# Side-chain choices in a nanobody against a DUF1465 family protein

The starting design is a nanobody (VHH) with no reliably predicted position on its target, a DUF1465 family protein from Sandarakinorhabdus. Every structure and binding outcome here is computed rather than measured.

Starting design: QLQLVESGGGLVQAGGSLRLSCTASGFGQLMGWFRQGPGKEREFVASINWVDGSANYADSVKGRFTISRDNAKNTLYLQMNSLKSEDTAVYYCAAGQYSYGYDLTNPDEVDYWGKGTRVTVSS

Target: MAARGRKPKRVLPLRAHLDALYHDTIAVSEAARRWFDGPGRLWSEELPPPQRLAVSMEALGVTTRLLGVMNWLLHPAHDGEVKALQPIDCPEPPPLPADHPLLATEGGPIAMASRQALARAHQLIRDNGDTP

The two are predicted to dock like this:
Amino acid sequence: MAARGRKPKRVLPLRAHLDALYHDTIAVSEAARRWFDGPGRLWSEELPPPQRLAVSMEALGVTTRLLGVMNWLLHPAHDGEVKALQPIDCPEPPPLPADHPLLATEGGPIAMASRQALARAHQLIRDNGDTP
Amino acid sequence: QLQLVESGGGLVQAGGSLRLSCTASGFGQLMGWFRQGPGKEREFVASINWVDGSANYADSVKGRFTISRDNAKNTLYLQMNSLKSEDTAVYYCAAGQYSYGYDLTNPDEVDYWGKGTRVTVSS
Repeated sequence: MAARGRKPKRVLPLRAHLDALYHDTIAVSEAARRWFDGPGRLWSEELPPPQRLAVSMEALGVTTRLLGVMNWLLHPAHDGEVKALQPIDCPEPPPLPADHPLLATEGGPIAMASRQALARAHQLIRDNGDTP
Repeated sequence: QLQLVESGGGLVQAGGSLRLSCTASGFGQLMGWFRQGPGKEREFVASINWVDGSANYADSVKGRFTISRDNAKNTLYLQMNSLKSEDTAVYYCAAGQYSYGYDLTNPDEVDYWGKGTRVTVSS
């Protein structure tokens, strides 16, 4: 029965969601550094120029999103008891094209995890806006 | 609101193989499979970390089952080999939104469940 899996998880406190996102964002950041600065860089150098540019732009996007989420998580208003979540100054990007070169590599899950981290922040703001 | 749709269940003879698929409308950081046999509680089978691909397995299926993913199709797989009558169950695709402090071995850690697909192993 899907009853438990289909209901929103409102039993967890906001602090728990923020702590989980913080730690997950750090894990994604470390994975991104290891891959994009190592095997991902070597792999991308072999791509034709248009594909190499597409990969470079997404790699920059990964960094930008993860820094945006971390800066948002570390906002002083988010210390201790959180009364209102601050807005995040990082809009969600359009989806990657289905044929994006990263999707065939270990960089694909990393890029998608960075996008999910940003989406989680936006969802938390929506779910906790105006303190329903 | 992650939607999970399982497929690939059916009737198979003991010693046989099946591959289950789970198509997701998005993904969690942990994804996996649970199963519920007749008169039993839902139990963990296998999980995979979507970021680094690392997998966990219940002891009862280690060496026989393999969890994997296809990023382009947003699809999770469970390859089940050397099937036994004890593997008869409804198999559920599961996803957890968070990975920190979790390994998806407890049903309470699951944020999203599929509808399930039935596997029957006959002797």

Residues are numbered sequentially along each chain, not by an antibody scheme. Each mutation is made in the nanobody, on the best design so far, and judged against that design.

## 1. Variant Y100T

Is Y100T, in the binder's CDR3 loop, predicted to lose or gain affinity?

Result: It loses predicted affinity. Threonine replaces a broad aromatic ring with a short, branched side chain. Neither design docks reliably, so contacts cannot explain the loss, and Y100 stays.

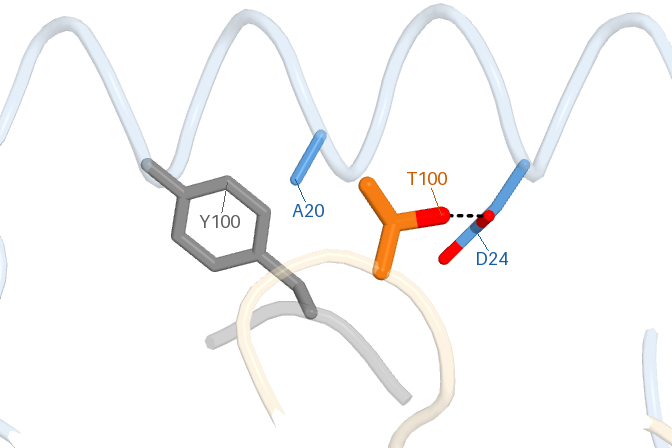
Y100T near target A20 and D24, with the old binder laid onto the new pose, the old side chain gray, the new one orange and target residues blue. In every panel, a dashed line is a polar contact in that particular model; a bond that most other predictions lack is treated as absent in the text.

## 2. Variant Y100E

Does Y100E improve predicted binding?

Result: No, it is a predicted regression. Glutamate brings a flexible, negatively charged side chain, but the binder's placement remains uncertain. The mutation is dropped.

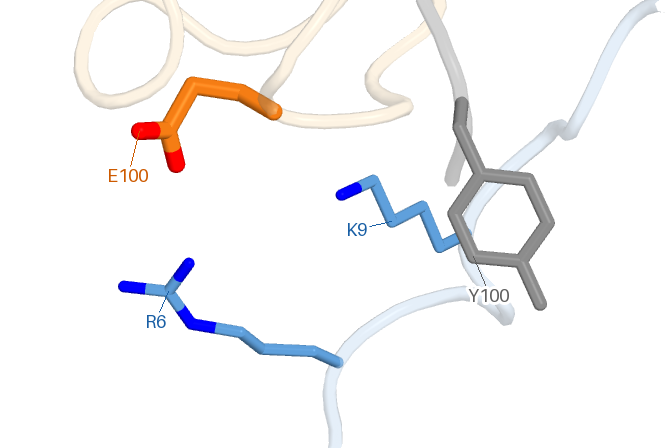
Y100E near target R6 and K9, with the old binder laid onto the new pose.

## 3. Variant Y100S

Is modelled binding increased, decreased or unchanged by Y100S?

Result: Modelled binding decreases. Like threonine, serine keeps a hydroxyl and gives up the ring, with no dependable interface to show why that matters. The starting design stands.

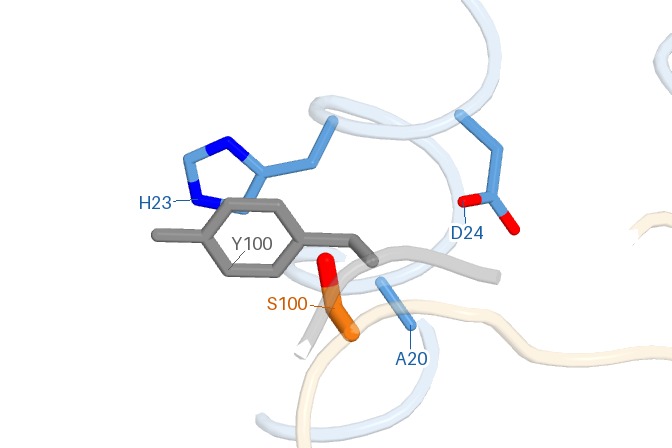
Y100S with target A20, H23 and D24.

## 4. Variant Q29A

Does Q29A, in CDR1, lose or gain computed affinity?

Result: Neither; computed affinity is about the same. Trimming glutamine to a methyl group leaves the docking unresolved, and Q29 is kept.

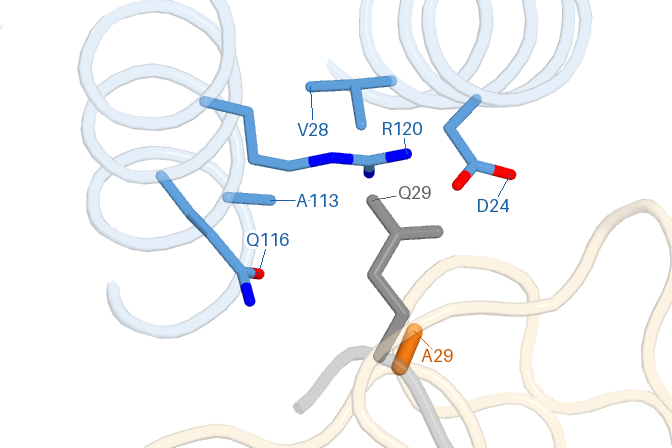
Q29A with target D24, V28, A113, Q116 and R120.

## 5. Variant Q29R

Does Q29R represent an improvement in predicted binding?

Result: No, the prediction worsens. Arginine adds length and positive charge, but the placement is too uncertain to blame any particular repulsion. Q29 again stays.

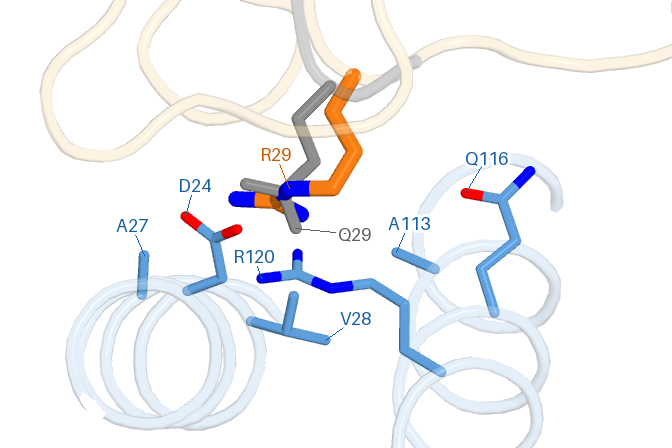
Q29R with target D24, V28, Q116 and R120.

## 6. Variant S99R

Classify the predicted effect of S99R, in CDR3: is binding increased, decreased or unchanged?

Result: Predicted binding decreases. A small polar residue becomes large and charged, and there are no trustworthy contacts to interpret. The starting design remains the best so far.

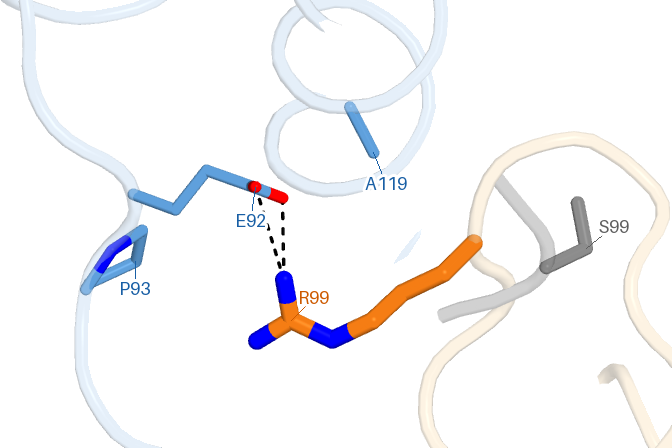
S99R near target E92, P93 and A119, with the old binder superimposed on the new pose.

## 7. Variant G28N

Is G28N, in CDR1, expected to lose or gain affinity?

Result: It gains a great deal of predicted affinity and is carried forward. The binder now takes a defined position, although N28 only grazes target Q116 and R120.

So little contact hardly explains so large a gain. Glycine allows a very flexible backbone, and asparagine may instead favor a loop shape that presents the neighboring F27 to the target's helix.

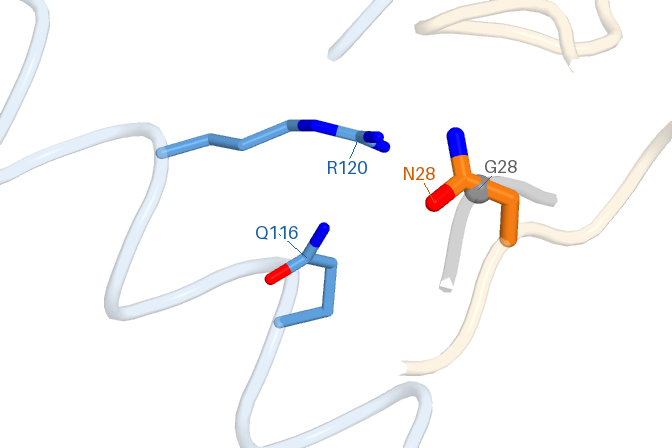
G28N with target Q116 and R120.

## 8. Variant W50L

Does W50L, in CDR2, improve modelled binding?

Result: Yes, modelled binding improves, and L50 joins N28. Tryptophan rests against target P109, whereas leucine scarcely reaches it. Since direct contact shrinks, one inference is that a smaller hydrophobic side chain lets the surrounding surfaces fit more comfortably.

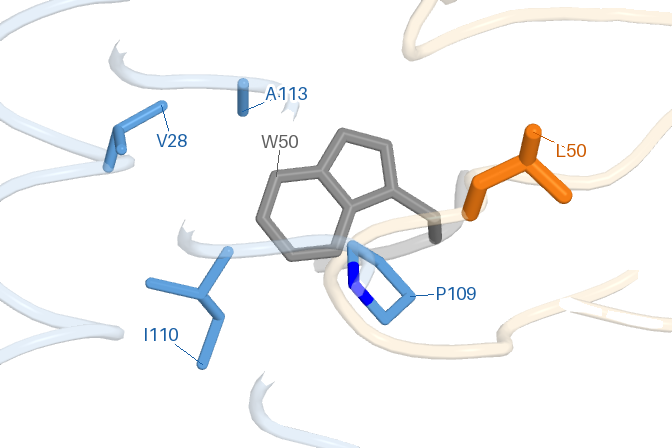
W50L with target V28, P109, I110 and A113.

## 9. Variant Y100E

With N28 and L50 in place, does Y100E lose or gain predicted affinity?

Result: It loses predicted affinity heavily and is dropped. Y100 lies against target H23 and makes a backbone hydrogen bond to target D24. With glutamate, the binder no longer docks reliably. Lost ring packing and an acid placed near D24 may both contribute.

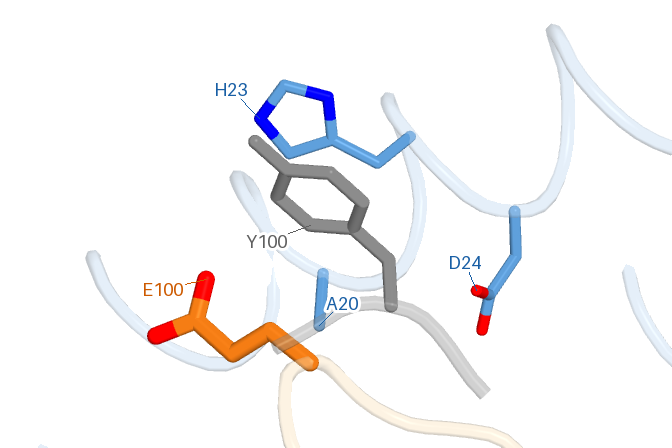
Y100E with target A20, H23 and D24.

## 10. Variant Y102R

Is computed binding increased, decreased or unchanged by Y102R, in CDR3?

Result: Computed binding decreases, so Y102 stays. The tyrosine leans on target R10, while arginine finds no lasting partner, plausibly because this target loop is already rich in positive charge.

The binder shifts, picking up contacts with target A20, T105 and P109. However, its F27 leaves target A113, and backbone hydrogen bonds from F27 to target Q116 and from Q97 to target R120 disappear.

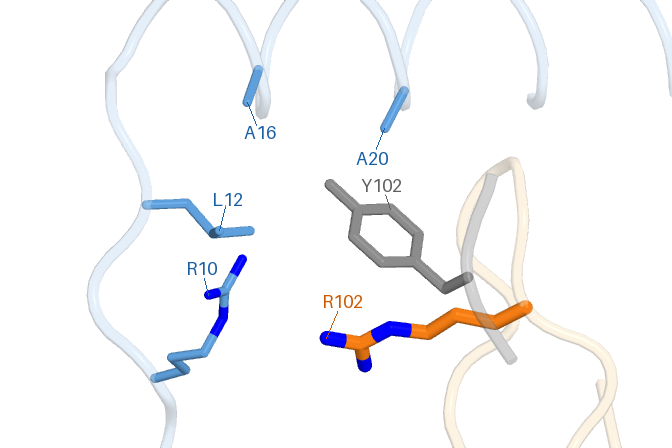
Y102R with target R10, L12, A16 and A20.

## 11. Variant Y100D

Does Y100D improve predicted binding?

Result: Yes, it is a predicted improvement, and D100 is carried forward. In place of tyrosine's contacts with target H23 and D24, aspartate sits against target A20 and forms a salt bridge with R120, despite the like charge of D24 nearby.

As the pose shifts, binder Q29 gains a hydrogen bond to target Q116, V51 meets target V28, and A72 meets target A104. Binder F27 gives up its backbone hydrogen bond to Q116, and Q97 its contacts with R120. Glutamate carries the same charge yet fares badly on this same background, which suggests that the acid's reach matters.

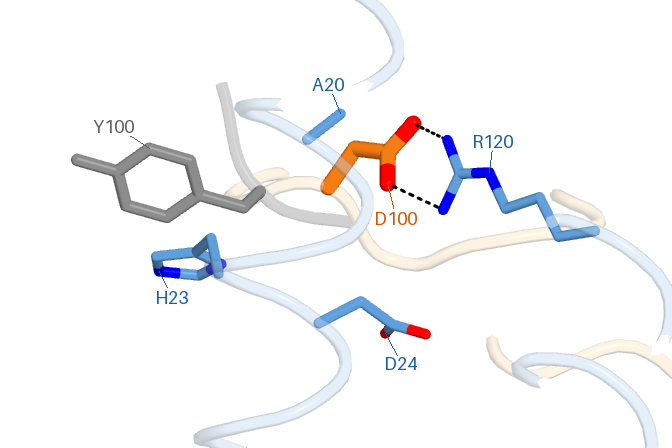
Y100D with target A20, H23, D24 and R120.

## 12. Variant Y98D

Classify modelled binding after Y98D, in CDR3, as increased, decreased or unchanged.

Result: Modelled binding decreases sharply, and Y98 is kept. Its ring lies against target Q116 and R120. Aspartate holds no consistent contact, and the binder adopts a different pose. Although R120 is positive, this position appears to need a broad packing surface more than an opposite charge.

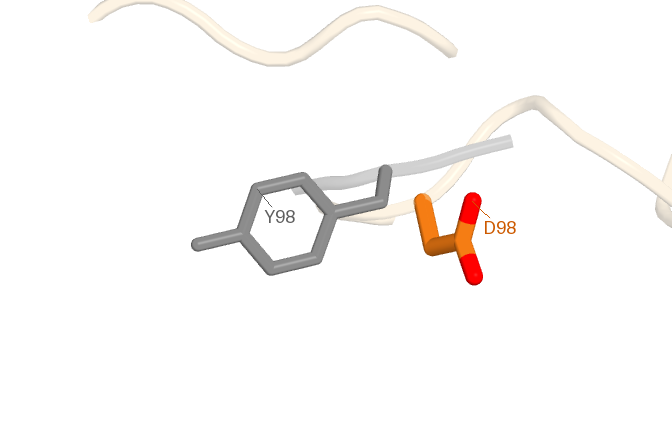
Y98D, with the old binder laid onto the new pose and no target residue close enough to draw.

## 13. Variant F27Y

Is F27Y, in CDR1, predicted to lose or gain affinity?

Result: It loses predicted affinity by a wide margin, so F27 stays. Phenylalanine nestles among target P109, M112, A113 and Q116. Tyrosine instead meets target R120, with the binder docked differently. The only addition is a hydroxyl, which this largely nonpolar patch probably cannot accommodate.

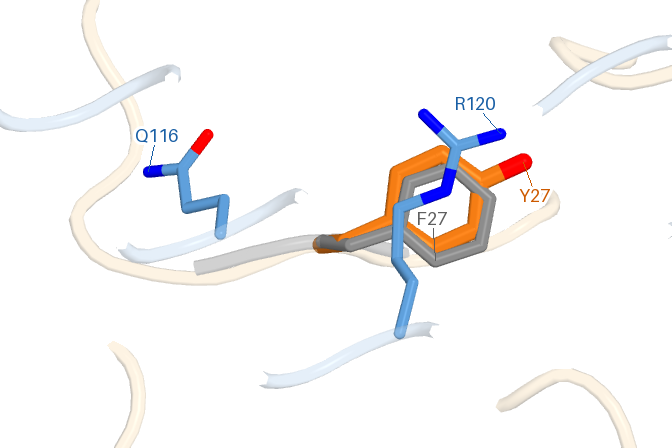
F27Y near target Q116 and R120, with the old binder superimposed on the new pose.

## 14. Variant D100Q

Does D100Q represent an improvement in computed binding?

Result: No, it is a large computed regression, and D100 is retained. Glutamine touches and hydrogen-bonds to target H23, replacing the A20 contact and the R120 salt bridge. The binder shifts, and its Q29, Q97 and Y98 lose interactions with target Q116.

Removing the like charge beside target D24 evidently does not compensate. The short acid may help position the neighboring residues as well as itself.

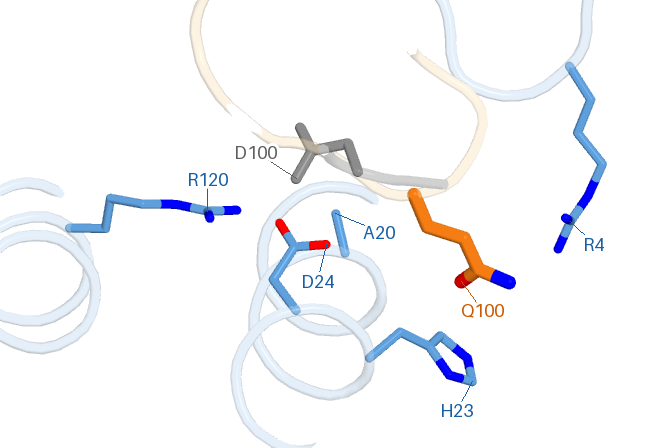
D100Q with target R4, A20, H23, D24 and R120.

## 15. Variant Y102N

Is predicted binding increased, decreased or unchanged by Y102N?

Result: Predicted binding decreases greatly, so Y102 remains. In the best design so far, its ring rests on target R6 and K7; with asparagine, the binder's placement becomes uncertain. Both a neutral and a positive replacement fare worse, suggesting that the ring itself matters, perhaps as a flat surface for these long side chains.

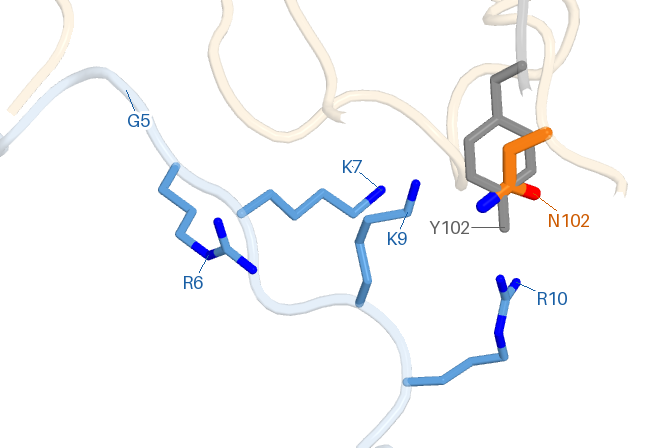
Y102N with target G5, R6, K7, K9 and R10.

## 16. Variant E109K

Does E109K, late in the binder's CDR3, lose or gain modelled affinity?

Result: It suffers a large loss of modelled affinity and is dropped. Binder E109 only brushes target K9. Lysine lies against target R10, but the pose shifts and binder Q29, Q97 and Y98 lose interactions with target Q116.

Charges act beyond touching distance, so a charge reversal beside this basic loop could disturb the interface even from a position with little direct contact.

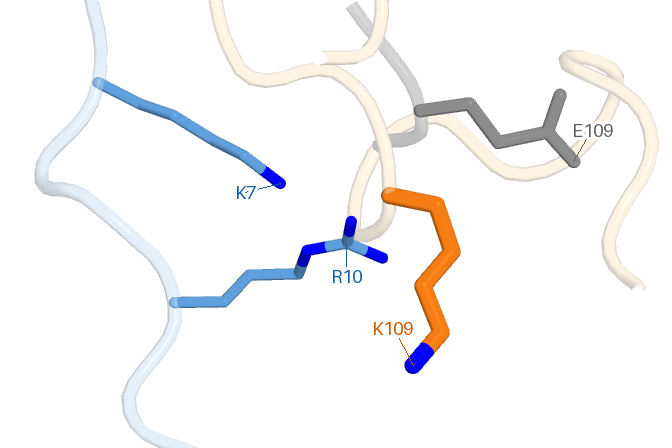
E109K with target K7 and R10.

## 17. Variant F27V

Does F27V improve predicted binding?

Result: No, it is a severe predicted regression, and F27 stays. Valine contacts target L103 and P109 but no longer reaches M112, A113 or Q116.

In the shifted pose, binder N71 trades its hydrogen bond to the backbone of target T105 for simple packing and leaves target P109. Binder A72 leaves target A104, while Y98 picks up target D24. Hydrophobicity alone seems insufficient at position 27, where valine is probably too short to span the patch.

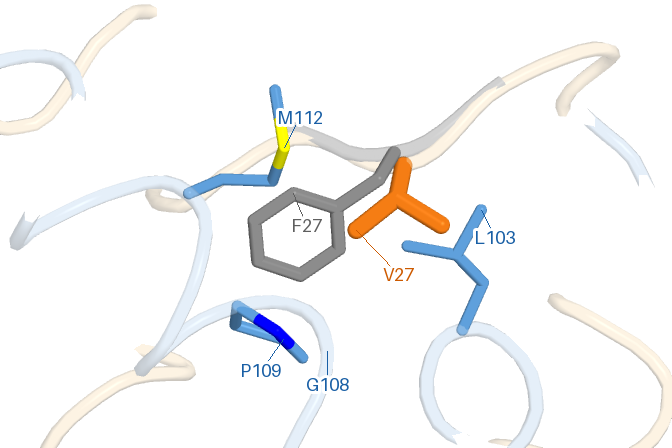
F27V near target L103, G108, P109 and M112, with the old binder laid onto the new pose.

## The design and its interface

The best design overall is variant 11, which carries G28N, W50L and Y100D. It is predicted to bind far better than the start, with a confidently modelled interface.

Final design: QLQLVESGGGLVQAGGSLRLSCTASGFNQLMGWFRQGPGKEREFVASINLVDGSANYADSVKGRFTISRDNAKNTLYLQMNSLKSEDTAVYYCAAGQYSDGYDLTNPDEVDYWGKGTRVTVSS

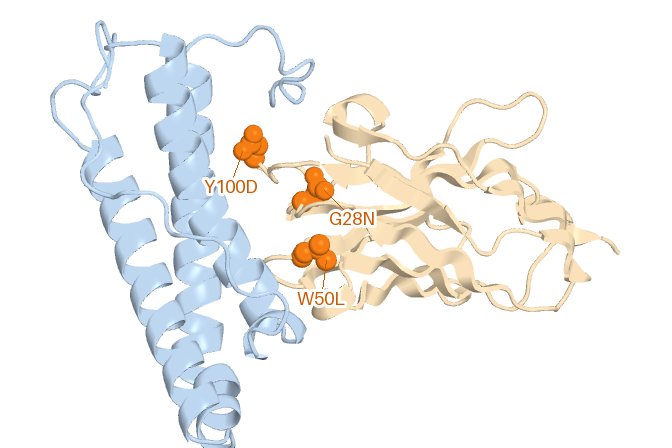
The final complex, with the target pale blue, the binder pale orange and the side chains changed by G28N, W50L and Y100D as orange spheres.

## What this target wants from a binder

The predictions favor aromatic packing along the target helix from P109 to R120. Binder position 27 does best with phenylalanine, which is large and wholly nonpolar, and position 98 with tyrosine against target Q116 and R120. Binder Q29 and the backbone of Q97 add hydrogen bonds to Q116. Binder V51, N71 and A72 extend the interface, although no variant tests them.

At binder position 100, the predictions favor a short acid that pairs with target R120. Beside the target's basic N-terminal loop, they favor a ring at binder position 102 and glutamate over lysine at 109, while the untested D111 forms a salt bridge with target K9. Lightly contacting binder positions count too, with asparagine preferred to glycine at 28 and leucine to tryptophan at 50.

The predictions argue against adding a hydroxyl or shrinking the side chain at 27, removing the rings at 98 and 102, using the longer glutamate or glutamine at 100, and placing positive charge opposite the basic loop.